# Substitutions in a nanobody against a HicB family antitoxin

The target was a type II toxin-antitoxin system HicB family antitoxin from Micromonosporaceae.

Target sequence: MKTYTAKARRSDGWWAISVPEIKGVHSQARRLGQVEAMARDAIALFLDVSPRSFKVQVDPELSEEVVDARLARAELIKAQQRADEATKRALRKLLAANLSVREAADLVGVSPGRVSQLVPSKKTAPSAKAMPKQGSRGKKGSAAATPRQPAGI

Starting nanobody, numbered sequentially like the target: QVQLQESGGGLVQTGGSLRLSCKASGRTSDIYAMAWSRQAPGKQREFVASIRLSRDKTYYSGSVKGRFTVSRDNAKETVYLQMNDLKPEDSAVYYCAAGLNYLAIVFVEDFDYWGRGTQVTVSS

Predicted starting complex, target first:
Amino acid sequence: MKTYTAKARRSDGWWAISVPEIKGVHSQARRLGQVEAMARDAIALFLDVSPRSFKVQVDPELSEEVVDARLARAELIKAQQRADEATKRALRKLLAANLSVREAADLVGVSPGRVSQLVPSKKTAPSAKAMPKQGSRGKKGSAAATPRQPAGI
Amino acid sequence: QVQLQESGGGLVQTGGSLRLSCKASGRTSDIYAMAWSRQAPGKQREFVASIRLSRDKTYYSGSVKGRFTVSRDNAKETVYLQMNDLKPEDSAVYYCAAGLNYLAIVFVEDFDYWGRGTQVTVSS
Repeated sequence: MKTYTAKARRSDGWWAISVPEIKGVHSQARRLGQVEAMARDAIALFLDVSPRSFKVQVDPELSEEVVDARLARAELIKAQQRADEATKRALRKLLAANLSVREAADLVGVSPGRVSQLVPSKKTAPSAKAMPKQGSRGKKGSAAATPRQPAGI
Repeated sequence: QVQLQESGGGLVQTGGSLRLSCKASGRTSDIYAMAWSRQAPGKQREFVASIRLSRDKTYYSGSVKGRFTVSRDNAKETVYLQMNDLKPEDSAVYYCAAGLNYLAIVFVEDFDYWGRGTQVTVSS
């Protein structure tokens, strides 16, 4: 089954559609979600084939600004994960050195509740007051619940 | 429907280079974009680089930009990752990914198929 590309470019309030594999096929759509159907109809008419005999792959133009925003958001997620890991390492070291939760929180610059979220209370030796744990900002450690990350499983 | 196989991993010294390959098979005509990700022990999988096949457009994470280059062969069935100026921080299992639509650019959740990975180890 053949696959055709519906290249879509924003122009004058519309998505202008071209099909590079087939010279002379053009269409347009008001919304991005309509591009596939409009391209499918144009291809089927032009080639005189069933609209169900082929696949259409939508390929919209992405501006540098859109891609930059997506990359910047991905970097923000990575930076948050890095900060959480560094914070956990520091807190573990301080608590292992018998500092209280409040002392460790003050030195790292987080709340005592945040200490409990990041380093759970699972042991009593040497003297650490263990604490419960919770993610960040509605997700997280954003790392644990982040839906849109660059590459990973 | 799509199978991905990575190769080219190995051990290399700091400052060295490696070239990874990813061969796609199965319904390869459905692939919109291919990407590389990596995962170090104890860390989450992270985006490295991607290529939109219909436009030959490439994208890179900030940590690898300028050092890594993603490319493909003319048949669009094999994608490469040229890794130059390697650092110990680049040590990870590298995974190839394929995405079926235009959302598949930089976020791991947007890629539909994954390879088994190839280990890259950069020593001091």

All structures and effects reported here were computed predictions, not measurements.

## E109->R

Binder E109, in CDR3, had no stable contact with the target. Modelling E109->R appeared to leave binding unaffected, and it was not kept. Arginine reached target P147 and R148, near the C-terminus, but these contacts seemingly added little.

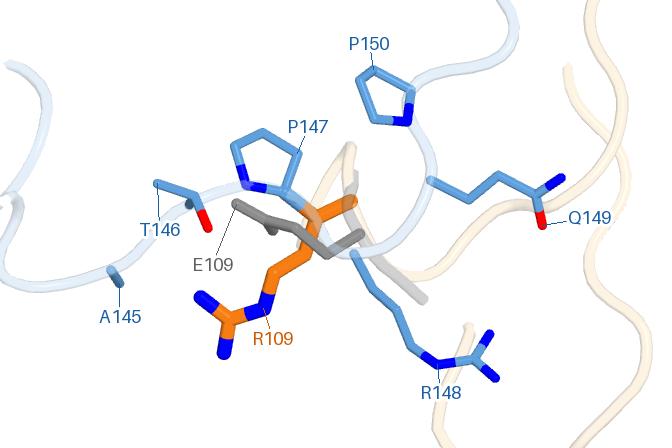
E109->R near target P147 and R148, with the old side chain gray, the new one orange and target residues blue. In every panel, a dashed line is a polar contact in that particular model; a bond that most other predictions lack is treated as absent in the text.

## V106->D

In CDR3, V106 lay against the target's helical R70 and L71. Versus the starting design, V106->D was predicted to be a far weaker binder. No reliable pose emerged, perhaps because burying a charge beside leucine is costly.

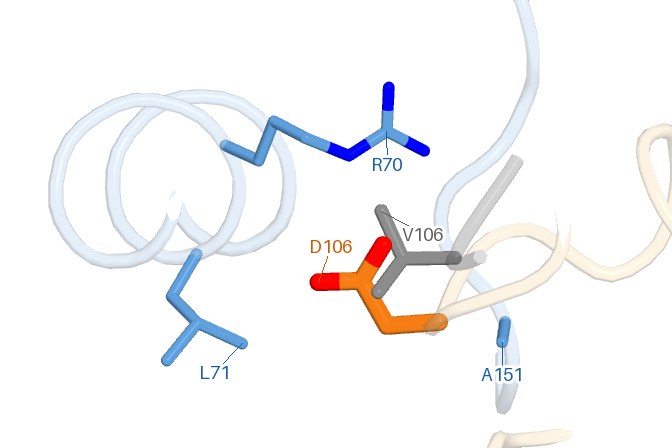
V106->D with target R70 and L71.

## R52->L, Y102->I, L103->Y and F107->L

CDR2 residue R52 formed a salt bridge with target D59, hydrogen-bonded to the P60 backbone and touched L62. In CDR3, Y102 contacted target L32, V58 and P60, the L103 backbone bonded to R70, and F107 covered R70, R73, A74 and I77. For predicted binding, the combination was severely detrimental. The model could not place this variant confidently, and no single substitution could be blamed.

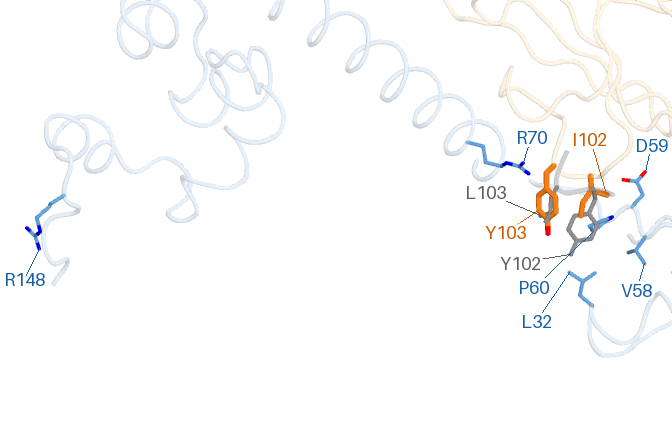
Y102->I and L103->Y with target L32, V58, P60 and R70.

## D30->E and R55->T

CDR1 residue D30 paired with target K55 and bonded to Q57 through its backbone. CDR2 residue R55 formed a salt bridge and a hydrogen bond with target D59 and touched E61. In silico, the pair lowered affinity. The pose shifted, and E30 kept the aspartate's contacts while T55 held none, making the lost arginine the likelier cause.

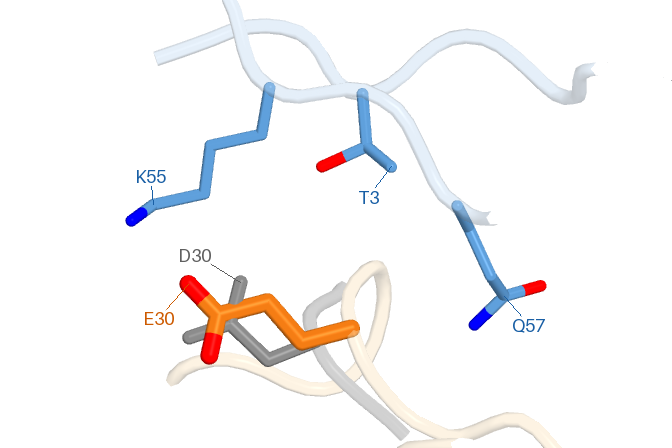
D30->E with target T3, K55 and Q57.

## Y32->F

Y32, in CDR1, rested on target Q57 and D59 and hydrogen-bonded to the latter. Scored against the starting design, Y32->F was judged equivalent in predicted binding and set aside. The ring still packed without the hydrogen bond, suggesting that the hydroxyl was dispensable.

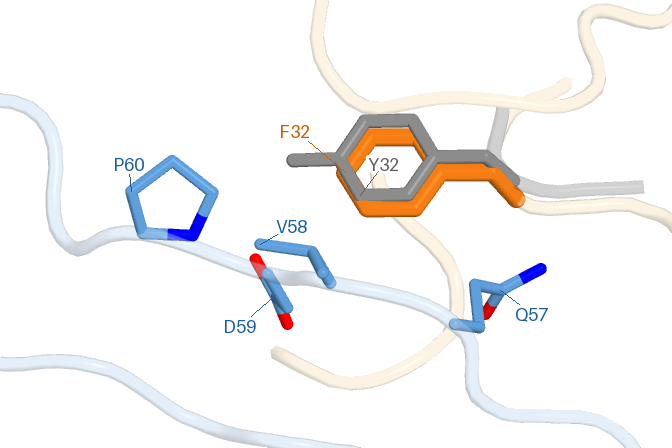
Y32->F with target Q57 and D59.

## L103->M and V106->T

Binder L103 met target R70 through its backbone, and V106 touched R70 and L71. This variant was modelled to bind as well as the starting design, which was retained. M103 preserved the backbone bond, which requires no particular side chain. T106 stayed on target L71 and bonded to the R70 backbone, while binder S63 gained a hydrogen bond to target K78.

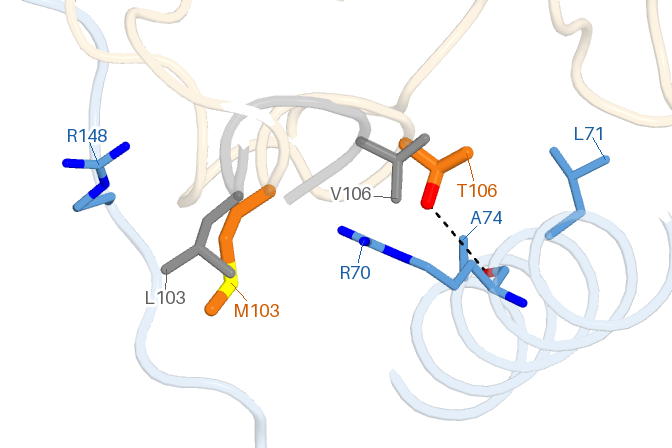
V106->T and L103->M with target R70, L71 and A74.

## S54->T, Y102->I, F107->H and D110->N

CDR2 residue S54 hydrogen-bonded to target D59, and CDR3 residue D110 formed a salt bridge with target R70. Y102 lay on target L32, V58 and P60, and F107 along the helix from R70 to I77. Modelled together, these substitutions appeared to leave binding unchanged and were not adopted.

In a shifted pose, T54 added target T5 and K7, I102 met P60, L62 and R70, and H107 bonded to the R70 backbone but left I77. N110 lost the salt bridge. Gains and losses may have cancelled.

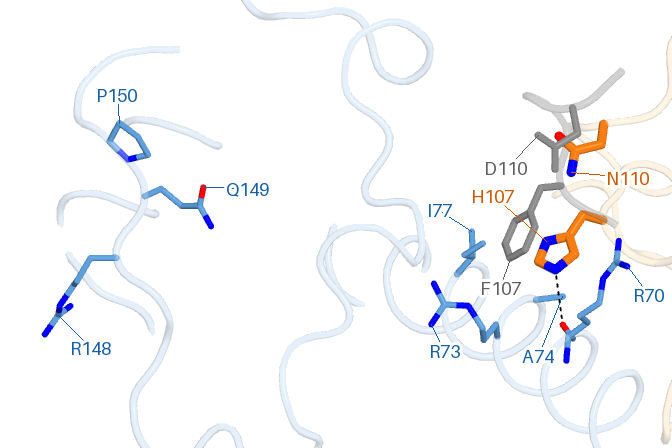
F107->H and D110->N with target R70, R73, A74 and I77.

## Y32->F and F107->L

Binder Y32 contacted target Q57 and D59, and F107 spanned R70, R73, A74 and I77. Versus the starting design, this variant was predicted to be an equally good binder, so it was not kept. The pose moved, F32 kept its packing, and L107 touched only target A74, implying that the broad phenylalanine contact was not essential.

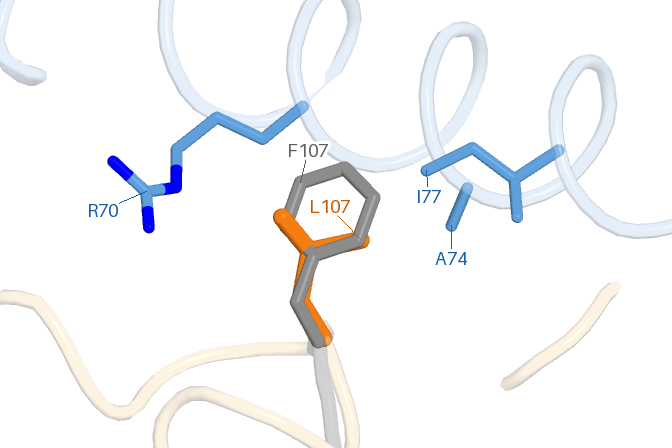
F107->L with target R70, A74 and I77, the old binder laid onto the new pose.

## Y59->V

Binder Y59, in CDR2, leaned on target V67. For predicted binding, Y59->V was beneficial, and it became the best design so far. Valine touched both V67 and L71 of the target, and binder F47 also reached L71. This hydrophobic packing may have outweighed the loss of polar bonds from binder R52 and Q44.

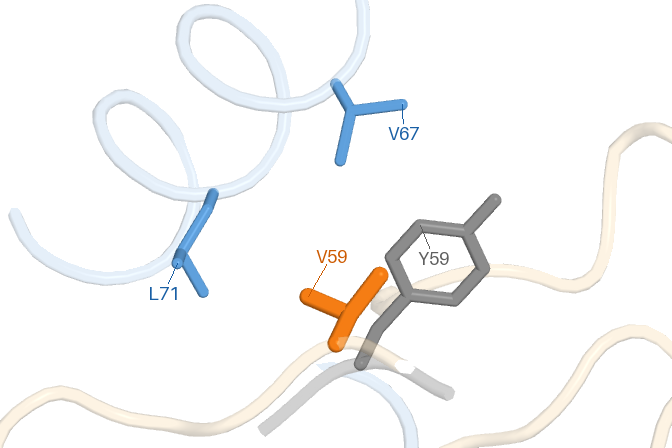
Y59->V with target V67 and L71.

## S54->R and F107->L

In the V59 design, S54 bonded to target D59 and, through its backbone, K7, while F107 touched R73, A74 and I77. In silico, the pair did not alter affinity and was dropped. As the pose shifted, R54 bonded to target T5 and Q57, L107 kept only A74, and binder R55 approached the like-charged target K7. These changes possibly offset one another.

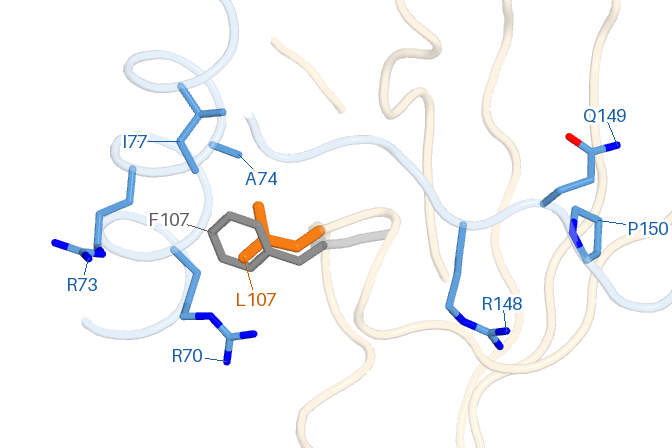
F107->L with target R70, R73, A74 and I77.

## V106->T

Binder V106 still sat against target R70 and L71. Scored against the best design so far, V106->T was judged equivalent in modelled binding and not retained. Threonine kept both contacts and bonded to the R70 backbone, probably fitting because it resembles valine in shape and carries no charge.

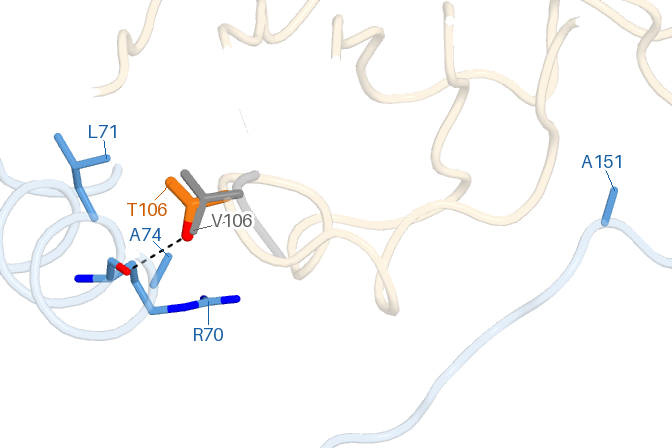
V106->T with target R70, L71 and A74.

## I105->L, V106->T, F107->L and D110->E

In CDR3, I105 touched target L62 and R70, V106 touched R70 and L71, F107 touched R73, A74 and I77, and D110 paired with R70. This variant was predicted to bind better than the best design so far, and all its substitutions were carried forward. L105 lay on target R70, T106 on L71 and L107 on A74 and I77, while E110 preserved the salt bridge. These sparser contacts did not explain the gain, and no substitution could be credited alone.

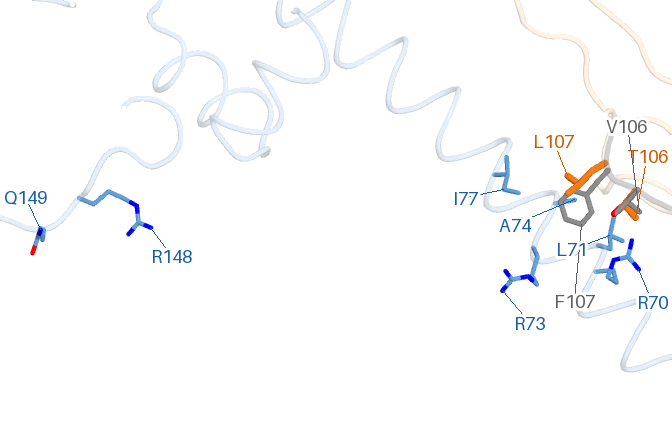
F107->L and V106->T with target R70, L71, A74 and I77.

## Y32->V, S54->N, L105->G and E110->Q

Binder Y32 contacted target Q57 and D59, S54 bonded to K7 and D59, and both L105 and E110 engaged R70. When modelled, this set appeared to impair binding severely, leaving no dependable pose. Removing a ring, a hydrophobic side chain and a charge together may have weakened both the strand and helix contacts.

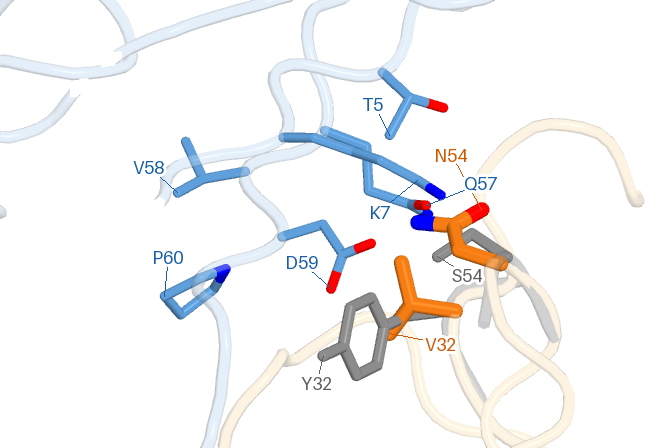
Y32->V and S54->N with target K7, Q57 and D59, the variant laid onto the earlier design's pose.

## S54->R and V59->Y

Binder S54 bonded to target K7 and D59, and V59 touched V67 and L71. Versus the best design so far, this variant was predicted to be the stronger binder and replaced it. R54 bonded to target T5 and Q57, Y59 rested on V67, and binder R52 regained its bonds to D59 and P60. T106 moved from target L71 to A74. Since S54->R had appeared in a neutral variant and valine had earlier outperformed tyrosine, the benefit probably depended on the combination or the altered CDR3.

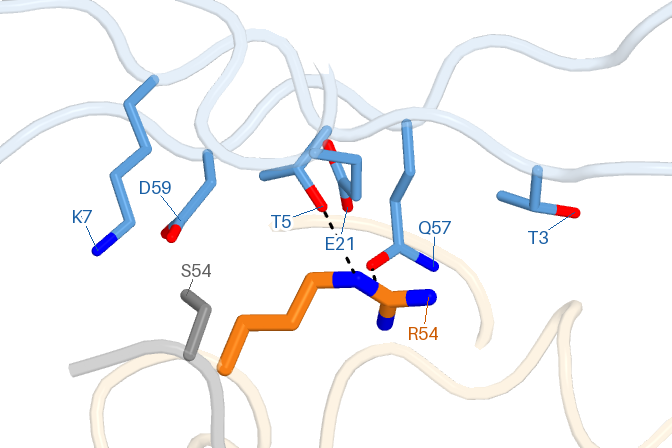
S54->R with target T5, K7, Q57 and D59.

## R55->K

Binder R55 held target D59 through a salt bridge and a hydrogen bond to its backbone, and touched E61. For predicted binding, R55->K was detrimental. Lysine lost these contacts and settled beside the positive target K7. Charge alone seemed insufficient, possibly because arginine's branched tip can engage side chain and backbone together.

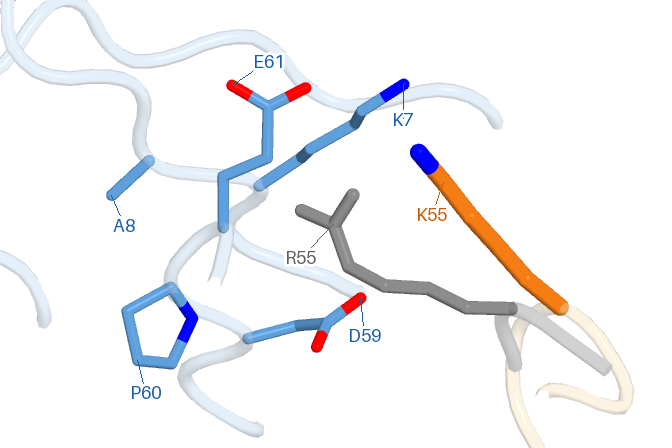
R55->K with target K7, D59 and E61.

## Y32->R and L105->F

Binder Y32 lay over target Q57 and D59, and L105 against R70. In silico, the pair sharply lowered affinity, and no convincing pose was found. Losing the ring at 32 or crowding position 105 could each have been responsible.

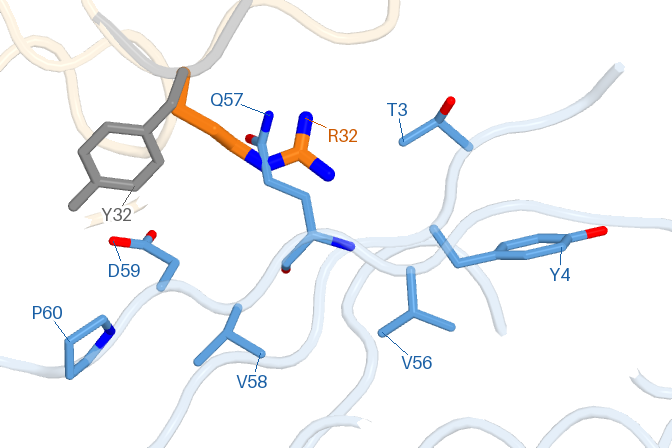
Y32->R with target Q57 and D59, the variant laid onto the earlier design's pose.

## I31->K and L107->Y

CDR1 residue I31 only grazed target Q57, while L107 contacted A74 and I77. Scored against the best design so far, this variant was judged far worse in predicted binding and lacked a reliable pose. Lysine may have been repelled by nearby target K55, or the tyrosine hydroxyl may have fitted poorly where phenylalanine had been tolerated, but the effects were not separated.

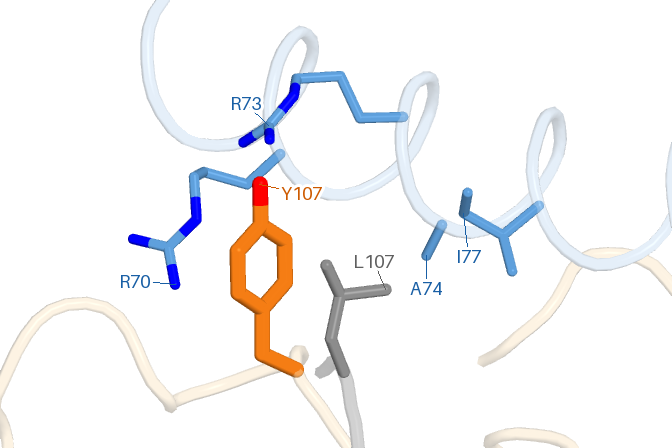
L107->Y with target A74 and I77, the variant laid onto the earlier design's pose.

## The resulting design

The best design overall carried S54->R, I105->L, V106->T, F107->L and D110->E. It had a confidently modelled interface and was predicted to bind far better than the starting nanobody.

Final sequence: QVQLQESGGGLVQTGGSLRLSCKASGRTSDIYAMAWSRQAPGKQREFVASIRLRRDKTYYSGSVKGRFTVSRDNAKETVYLQMNDLKPEDSAVYYCAAGLNYLALTLVEEFDYWGRGTQVTVSS

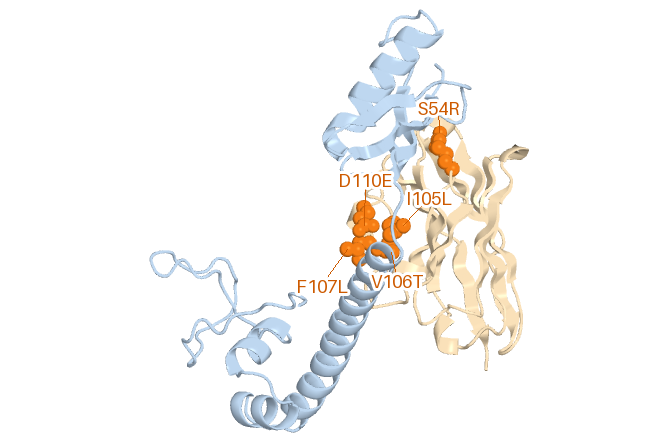
The final complex, with the target pale blue, the binder pale orange and side chains differing from the start as orange spheres.

## What the predictions favored

Along the target strands, the predictions favored arginine at binder 55 against target D59, supported by binder R52, with R54 reaching target T5 and Q57. An aromatic ring suited position 32, and an acid at 30 paired with target K55. Binder Y102 covered target L32, V58 and P60, although isoleucine was tolerated in one combination.

Along the target helix, they favored moderately sized, uncharged CDR3 side chains: leucine at 105 against R70, threonine or valine at 106, and leucine or phenylalanine at 107 against A74 and I77. An acid at 110 paired with target R70, though one neutral variant lacked it. Tyrosine or valine at 59 covered target V67, depending on context.

The clearest substitutions to avoid were aspartate at 106 and lysine at 55. Threonine at 55, leucine at 52, lysine at 31, non-aromatic residues at 32, glycine or phenylalanine at 105, and tyrosine at 103 or 107 were also suspect, but were seen only in combinations predicted to weaken binding.